Biochemist: A methionine on a helix, with charged residues nearby, marks this site on an ADF-H domain-containing protein from Pichiaceae. The binder is a 79-residue minibinder.

The target sequence is MEAQIYNIDSNTYEIKFEESEYPIDSINSLIEELPDNSPRFIILSYPFESKDGRKVNPLIFIYWRPSTSKQDNKMLFAGCLDLFKDQVSASKFIEIVDEEEFEDLVDQIMQ

The starting binder is SEDFRERDREEFEEEKERYFEFPAREGDDENPAVRRSEKAAGRAAVYYPLAERSGGEDEEVVRRFREALAELREILESA

Structure prediction before any mutation:
């Protein structure tokens, strides 16, 4: 699996790729890169073998939106959401508001 | 156009101010009206500088801004 995290420049309102020091190659490493109190857009590539034996690699858009985020940050990300969705042809969209919801993520991807 | 910059800016600032007070008073981040207003306010905030940079000449961006602002106003008035 691979993940890319995107932030929004609060001055220009541009969606920008946020580099990580280490590759994000697991759900746990993804969680470690996420801020506790600010939203992010996440593009996740998650290869798996479907029940019929086909190898698939879906592109998943995850909207990380912790409830503790500042109101202006939540507003800004919510406003960019449809623009980002249109630029990314993800097969699934998943909103996550706390770390515990990542426990259900793999099941949601494989549906 | 100058009509766009002055009138649209004033309306945007008024509704944005109302928005910032709305969630604090209603209190529930999972409230559908709070979530709808957040998205409408955010869309207005994103489209406004794009419309301003074009001087109002990008009709599609101006339309999207005004639609978002009208939706925000309606949500806030009905809350």
């Amino acid at each position: 699996m691979e993940a890319q995290i995107y932030n929004i420049d609060s001055n220009t309102y541009e969606i920008k790729f946020e580099e990580s020091e280490y590759p994000i190659d697991s759900i746990n490493s993804l969680i470690e890169e996420l801020p506790d109190n600010s939203p992010r857009f996440i593009i996740l590539s998650y290869p798996f073998e479907s029940k019929d034996g086909r190898k698939v690699n879906p592109l998943i858009f995850i909207y990380w939106r912790p409830s503790t985020s500042k109101q202006d940050n939540k507003m800004l990300f919510a406003g960019c959401l449809d623009l980002f969705k249109d630029q990314v042809s993800a097969s699934k969209f998943i909103e996550i508001v706390d770390e515990e919801e990542f426990e259900d993520l793999v099941d949601q991807i494989m549906q | 156009s100058e009509d766009f910059r002055e009138r649209d800016r004033e309306e945007f600032e008024e509704e944005k101010e109302r928005y910032f007070e709305f969630p604090a008073r209603e209190g529930d981040d999972e409230n559908p009206a709070v979530r709808r207003s957040e998205k409408a306010a955010g869309r207005a905030a994103v489209y406004y500088p794009l419309a301003e940079r074009s001087g109002g000449e990008d009709e599609e961006v101006v339309r999207r801004f005004r639609e978002a602002l009208a939706e925000l106003r309606e949500i806030l008035e009905s809350a």

Structural biologist: Every structure and outcome here is predicted, and none rests on binding measurements. That methionine is the target's M75. The binder meets the site with its first two helices and the loop between them, and all substitutions are in the binder.

Biochemist: The first candidate is P23N with A41M. P23, in helix 1, rests on target Q71, and A41, in helix 2, on M75. Would it improve on the starting design?

Structural biologist: No, it is predicted to be a lateral change, so the start remains the working design. Both new residues keep the same partners, which suggests there is room for them but little to gain.

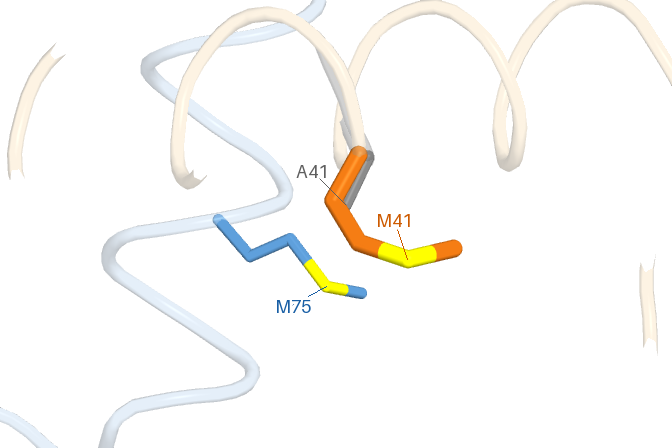
A41M beside target M75, with the old side chain gray, the new one orange and target residues blue. Here and below, any dashes link polar atoms that lie close in one sampled model; the description keeps to bonds found in a majority of the models.

Biochemist: Next are K39L, A41S and Y47L, all in helix 2. K39 forms a salt bridge with target D82, A41 touches M75, and Y47 grazes L83. Is the hold reduced?

Structural biologist: Yes, the predicted hold is greatly reduced, and no reliable pose emerges. Leucine cannot pair with an aspartate, which may matter, but the three effects cannot be separated.

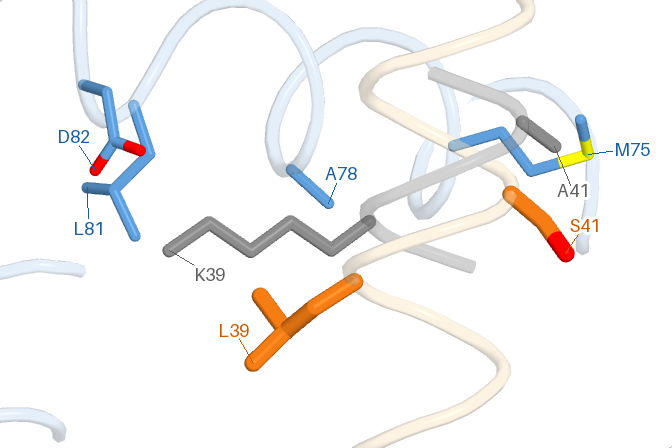
K39L and A41S with target M75, A78, L81 and D82.

Biochemist: Take Y19F with E38N. Y19, in helix 1, lies on target Q71 and M75, with a backbone hydrogen bond to Q71. E38, in helix 2, pairs with R65 and leans on K74 and A78. Should binding be kept, gained or lost?

Structural biologist: A large loss is expected. F19 retains only target M75, while N38 hydrogen-bonds to Q71 and touches M75. Being shorter and neutral, asparagine gives up the R65 salt bridge, a plausible cost.

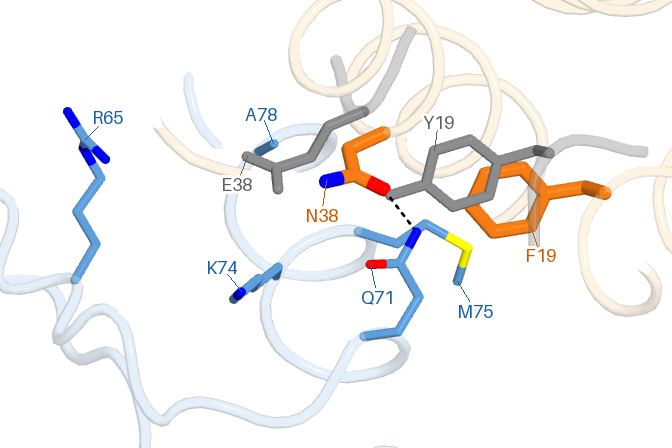
E38N and Y19F with target R65, Q71, K74, M75 and A78.

Biochemist: What about F20W, K39H and A45G? F20, in helix 1, covers target Q71, D72 and M75. K39 pairs with D82, and A45, in helix 2, brushes Y13 and M75. Is this a stronger binder?

Structural biologist: No, it is predicted to be weaker. W20 adds a backbone hydrogen bond to target Q71 but leaves M75, H39 trades the salt bridge for contact with A78, and G45 only brushes Y13. Histidine, mostly uncharged, probably replaces lysine poorly.

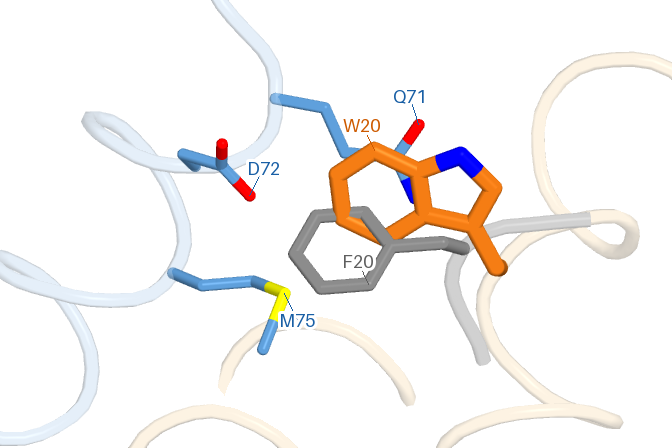
F20W with target Q71, D72 and M75.

Biochemist: Y19I removes the ring lying on target Q71 and M75, and D29Q changes the loop aspartate that bridges R65 and K74. Which binds more tightly, this candidate or the working design?

Structural biologist: The working design, by prediction. I19 hardly reaches target M75, and Q29 has a hydrogen bond to Q71 in place of two salt bridges. Lost ring packing and lost charge could both contribute.

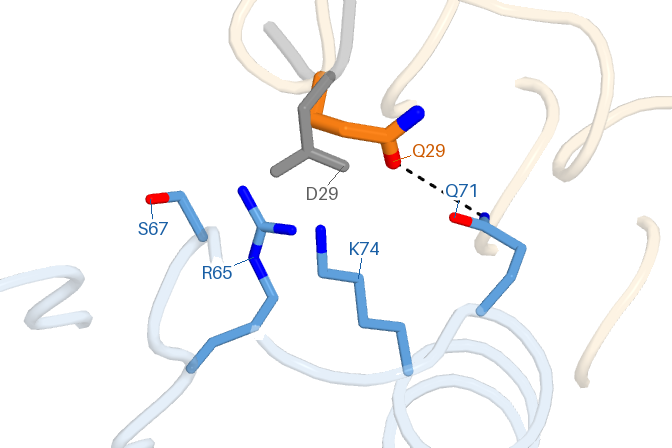
D29Q with target R65, S67, Q71 and K74.

Biochemist: Now F20Q, D29E and A41V. F20 sits on target Q71, D72 and M75, D29 pairs with R65 and K74, and A41 meets M75. Would switching be an improvement?

Structural biologist: No, a predicted setback. Q20 just skims target Q71, while V41 stays on M75. E29 pairs only with K74, so side-chain length seems to matter there as well as charge.

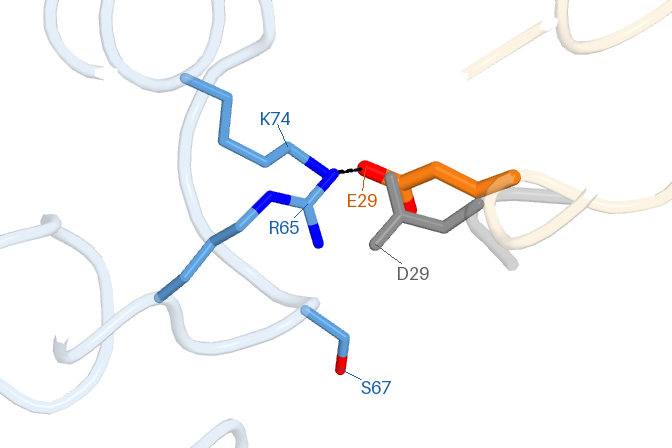
D29E with target R65, S67 and K74.

Biochemist: Consider Y19R, G42S and R43A. Y19 lies against target Q71 and M75. In helix 2, G42 is just within reach of M75 and G79, and R43 rests on G79. Does the hold suffer?

Structural biologist: Yes, severely in the prediction, which finds no dependable pose. Arginine may be unwelcome near the target's basic residues, or serine may crowd the close approach that glycine allows.

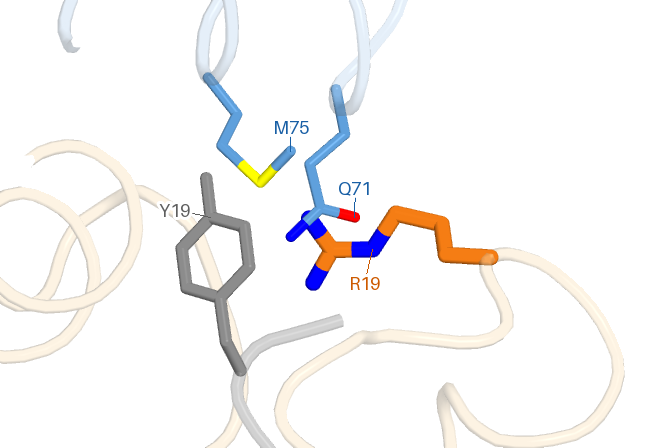
Y19R, laid onto the earlier design's pose, with target Q71 and M75.

Biochemist: A41R and V46T alter helix 2, where A41 touches target M75 and V46 touches G79. Is binding expected to stay, rise or fall?

Structural biologist: To fall sharply, with the binder's placement left uncertain. Both put polar groups into nonpolar contacts, where shedding water is probably costly.

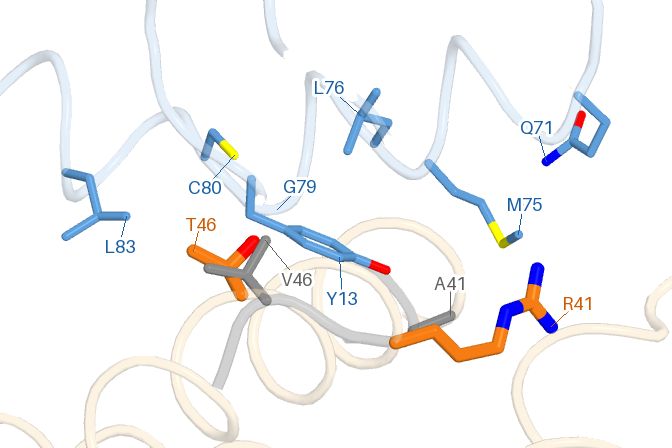
V46T and A41R with target Y13, Q71, M75, L76, G79, C80 and L83.

Biochemist: With F20R and A45G, we replace the ring on target Q71, D72 and M75, and the methyl near Y13 and M75. Is that stronger?

Structural biologist: No, weaker in the model. R20 finds no lasting partner, even with target D72 available, and G45 barely meets Y13. A flexible charged chain seems a poor substitute for a flat ring, though A45G may contribute.

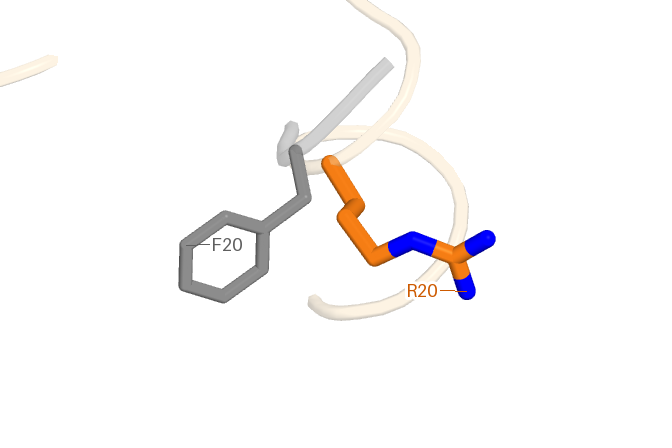
F20R, with the old binder laid onto the new pose and no target residue close enough to draw.

Biochemist: Compare E38K plus A41D with the working design, where E38 pairs with target R65 and lies along K74 and A78, and A41 meets M75. Which is tighter?

Structural biologist: The working design is predicted to be far tighter, and the candidate has no trustworthy pose. Lysine would presumably face repulsion from target R65 and K74, and aspartate would press a charge against methionine.

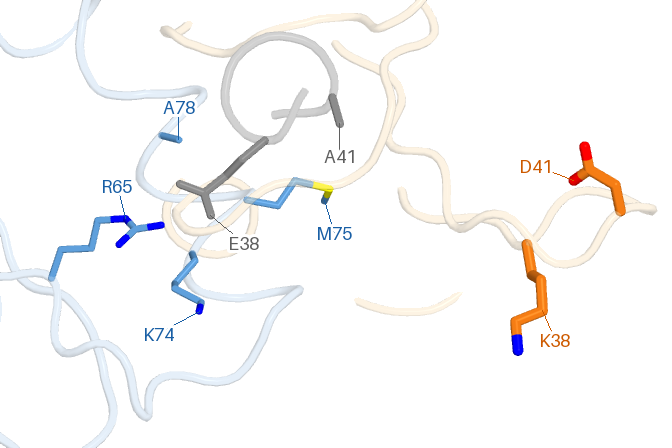
E38K and A41D, laid onto the earlier design's pose, with target R65, K74, M75 and A78.

Biochemist: Next come R35L and E38Q. R35, in helix 2, pairs with target E95 and lies against R65 despite their like charges. E38 also meets R65, as a salt bridge. Would this be a better design?

Structural biologist: No, a major predicted setback. L35 makes no stable contact, and Q38 touches target K74, M75 and A78 without pairing. Packing alone apparently cannot replace the two salt bridges.

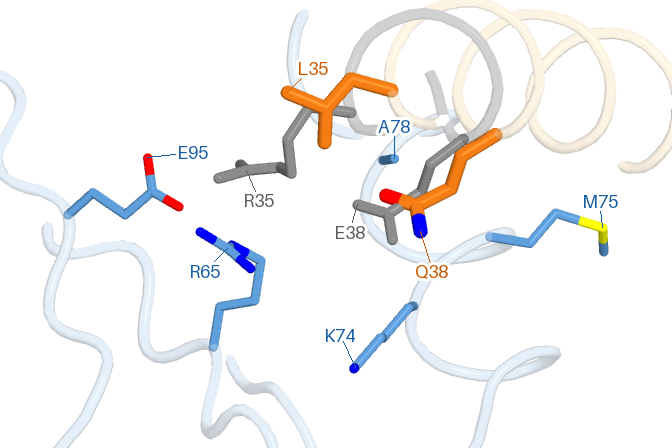
E38Q and R35L with target R65, K74, M75, A78 and E95.

Biochemist: R35E and E38D change the same partners of target E95 and R65. Do they loosen the hold?

Structural biologist: Yes, the modelled hold is reduced. E35 sits near target E95, like charge against like. D38 keeps its charge but seems too short to reach R65, and the binder's D29 loses R65 too.

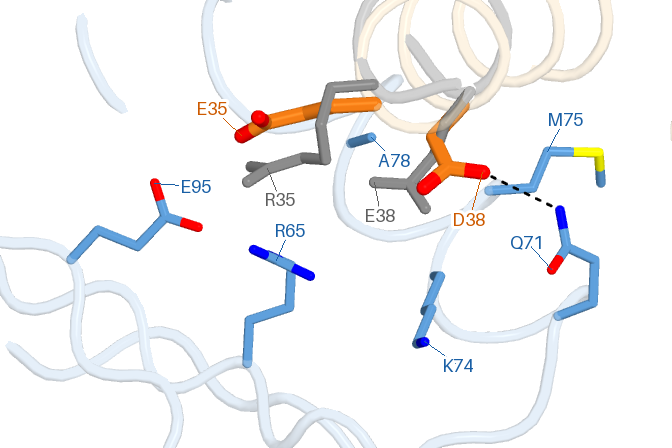
E38D and R35E with target R65, Q71, K74, M75, A78 and E95.

Biochemist: Then K39R, A45K and V46K. K39 pairs with target D82, A45 grazes Y13 and M75, and V46 rests on G79. Is binding kept, gained or lost?

Structural biologist: A heavy loss is predicted, without a credible pose. I suspect the two lysines, which would face a largely nonpolar patch, although K39R cannot be cleared.

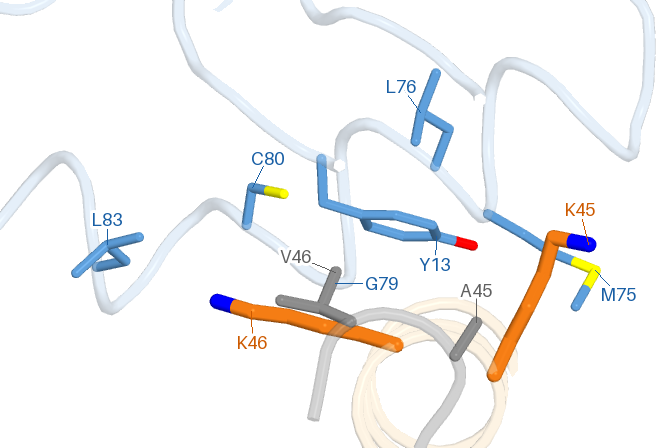
V46K and A45K with target Y13, M75, L76, G79, C80 and L83.

Biochemist: R43Q and P49K are both in helix 2, where R43 touches target G79 and P49 touches Y13. Is this candidate stronger?

Structural biologist: Yes, it is predicted to be stronger, and it becomes the working design. Q43 stays on target G79, while K49 lies on Y13 and hydrogen-bonds to the N11 backbone. The binder's R53 gains a hydrogen bond to the T12 backbone, and its V46 reaches C80. Lysine's reach and the removal of a helix-straining proline may both help, but neither substitution appears alone.

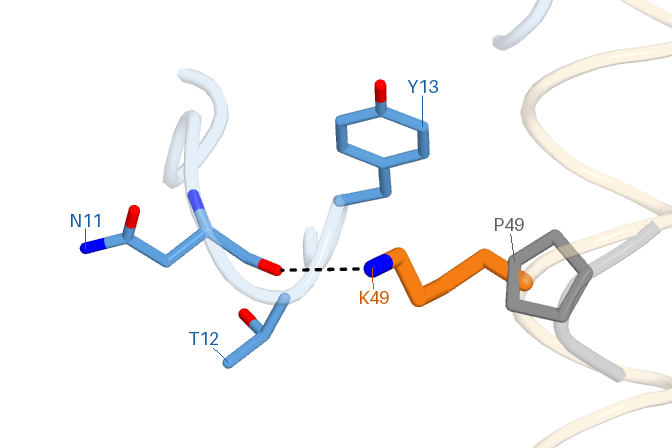
P49K with target N11, T12 and Y13.

Biochemist: On that background come F20M, R35S and K39N. F20 covers target Q71, D72 and M75, while R35 and K39 pair with E95 and D82. Which design is tighter?

Structural biologist: The working design, by a wide predicted margin. The candidate cannot be placed with confidence, perhaps because it gives up a ring and two charged partners at once.

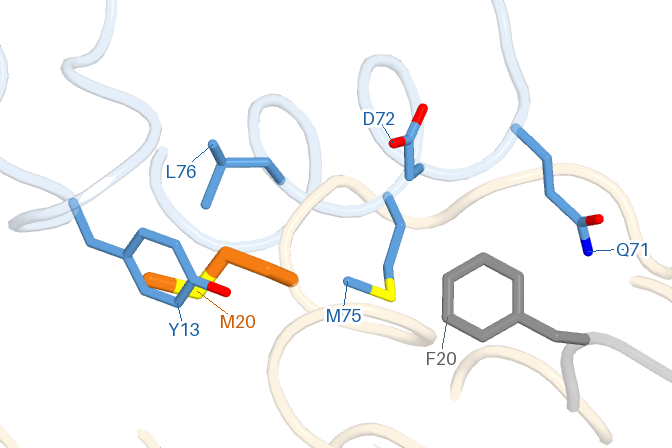
F20M, laid onto the earlier design's pose, with target Y13, Q71, D72, M75 and L76.

Biochemist: Now R35E, E38Q and R53E. R35 pairs with target E95, E38 with R65, and R53, in helix 2, bonds to the T12 backbone. Would adopting these help?

Structural biologist: No, the predicted setback is large. E35 and E53 merely graze target R65 and T12, and Q38 lies unpaired on K74 and A78. Glutamate cannot donate arginine's hydrogen bond, and the lost salt bridges probably add to the cost.

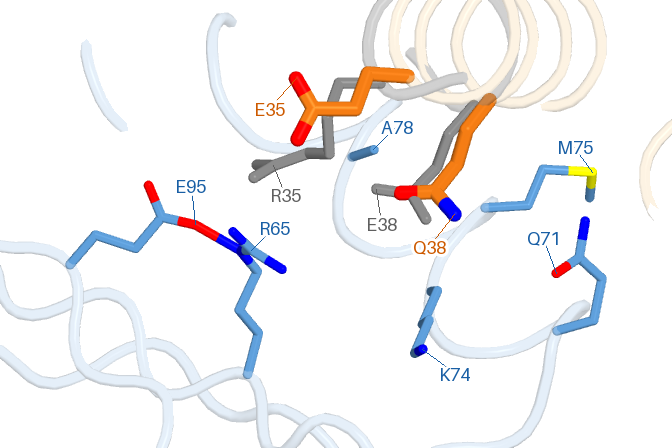
E38Q and R35E with target R65, Q71, K74, M75, A78 and E95.

Biochemist: F20K, E38V and K39Y replace the ring on target Q71, D72 and M75, and the partners of R65 and D82. Is the hold weakened?

Structural biologist: Yes, greatly, the model says. K20 has no persistent contact. V38 touches target K74 and M75, and Y39 touches A78 and L81, but this packing does not appear to repay the missing ring and charges.

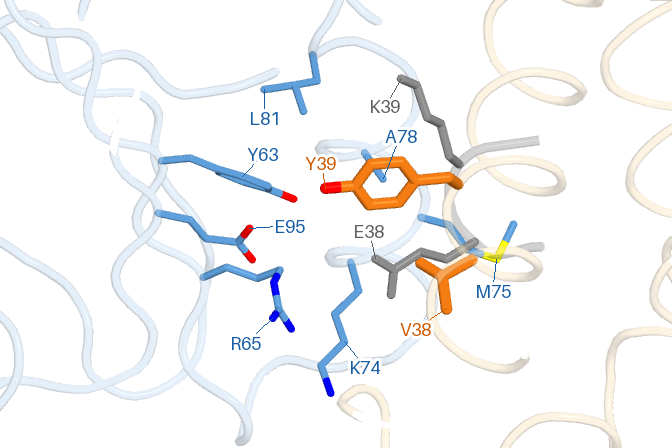
E38V and K39Y with target Y63, R65, K74, M75, A78, L81 and E95.

Biochemist: Take R7E, P23V and A41G. In the working design, neither R7 nor P23, both in helix 1, touches the target consistently, and A41 rests on M75. Should binding hold, rise or fall?

Structural biologist: It is expected to rise, making this the working design. V23 settles on target Q71, G41 scarcely touches M75, and E7 stays clear of the target. The binder's Y19 and E38 gain hydrogen bonds to Q71 and its K39 gains contact with A78, though F20 leaves M75 and V46 leaves C80. The helices may seat better around Q71, but no single substitution can take the credit.

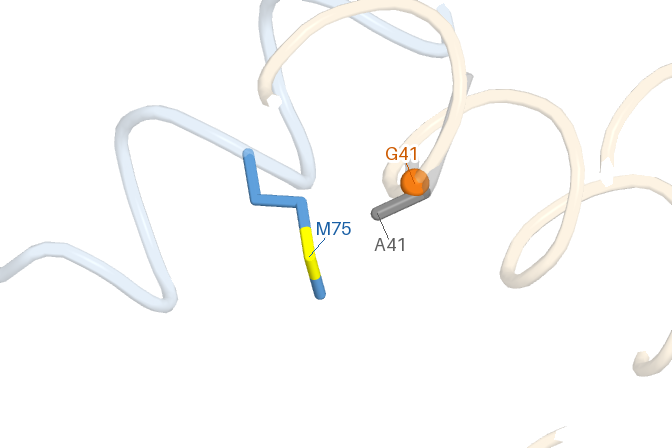
A41G beside target M75.

Biochemist: What of D29Q, R35M and R53H? D29 pairs with target R65 and K74 and touches S67, R35 pairs with E95, and R53 bonds to the T12 backbone. Is this stronger?

Structural biologist: No, it is predicted to be much weaker. None of the new residues keeps a stable contact, and the binder's E30 loses its own salt bridge to target R65. The charged network seems to come apart together.

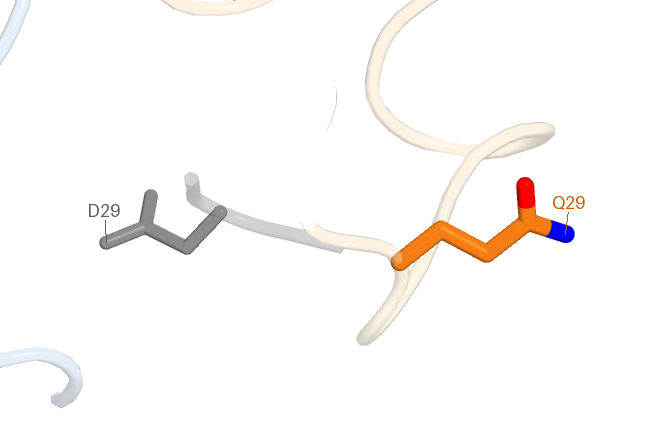
D29Q, with the old binder laid onto the new pose and no target residue close enough to draw.

Biochemist: Which design is best overall?

Structural biologist: The one carrying R7E, P23V, A41G, R43Q and P49K. It is predicted to bind far better than the start, with a confidently modelled interface.

Its sequence is SEDFREEDREEFEEEKERYFEFVAREGDDENPAVRRSEKAGGQAAVYYKLAERSGGEDEEVVRRFREALAELREILESA

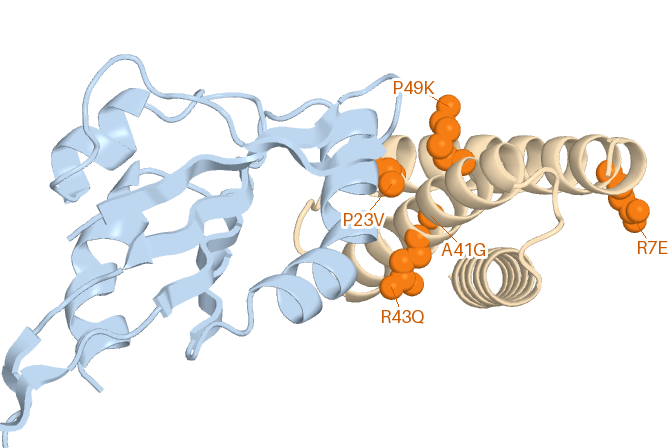
The final complex, with the target pale blue, the binder pale orange and side chains that differ from the start as orange spheres.

Biochemist: What does this target want from a binder?

Structural biologist: The predictions favor matched charges: binder acids D29, E30 and E38 facing target R65, with D29 also reaching K74, and binder R35 and K39 facing target E95 and D82. They favor the binder's Y19 and F20 rings, with V23, around target Q71, and Y19 on M75. Along helix 2, they favor uncharged Q43 and V46 on target G79, then long hydrogen-bond donors, K49 and R53, reaching the backbone of target N11 and T12. Binder position 41 accepts methionine and holds glycine in the best design.

The predictions disfavor neutralizing, reversing or resizing the paired charges, replacing either ring, and putting charge at binder positions 41, 45 or 46. Since the substitutions always come in groups, each preference remains an inference.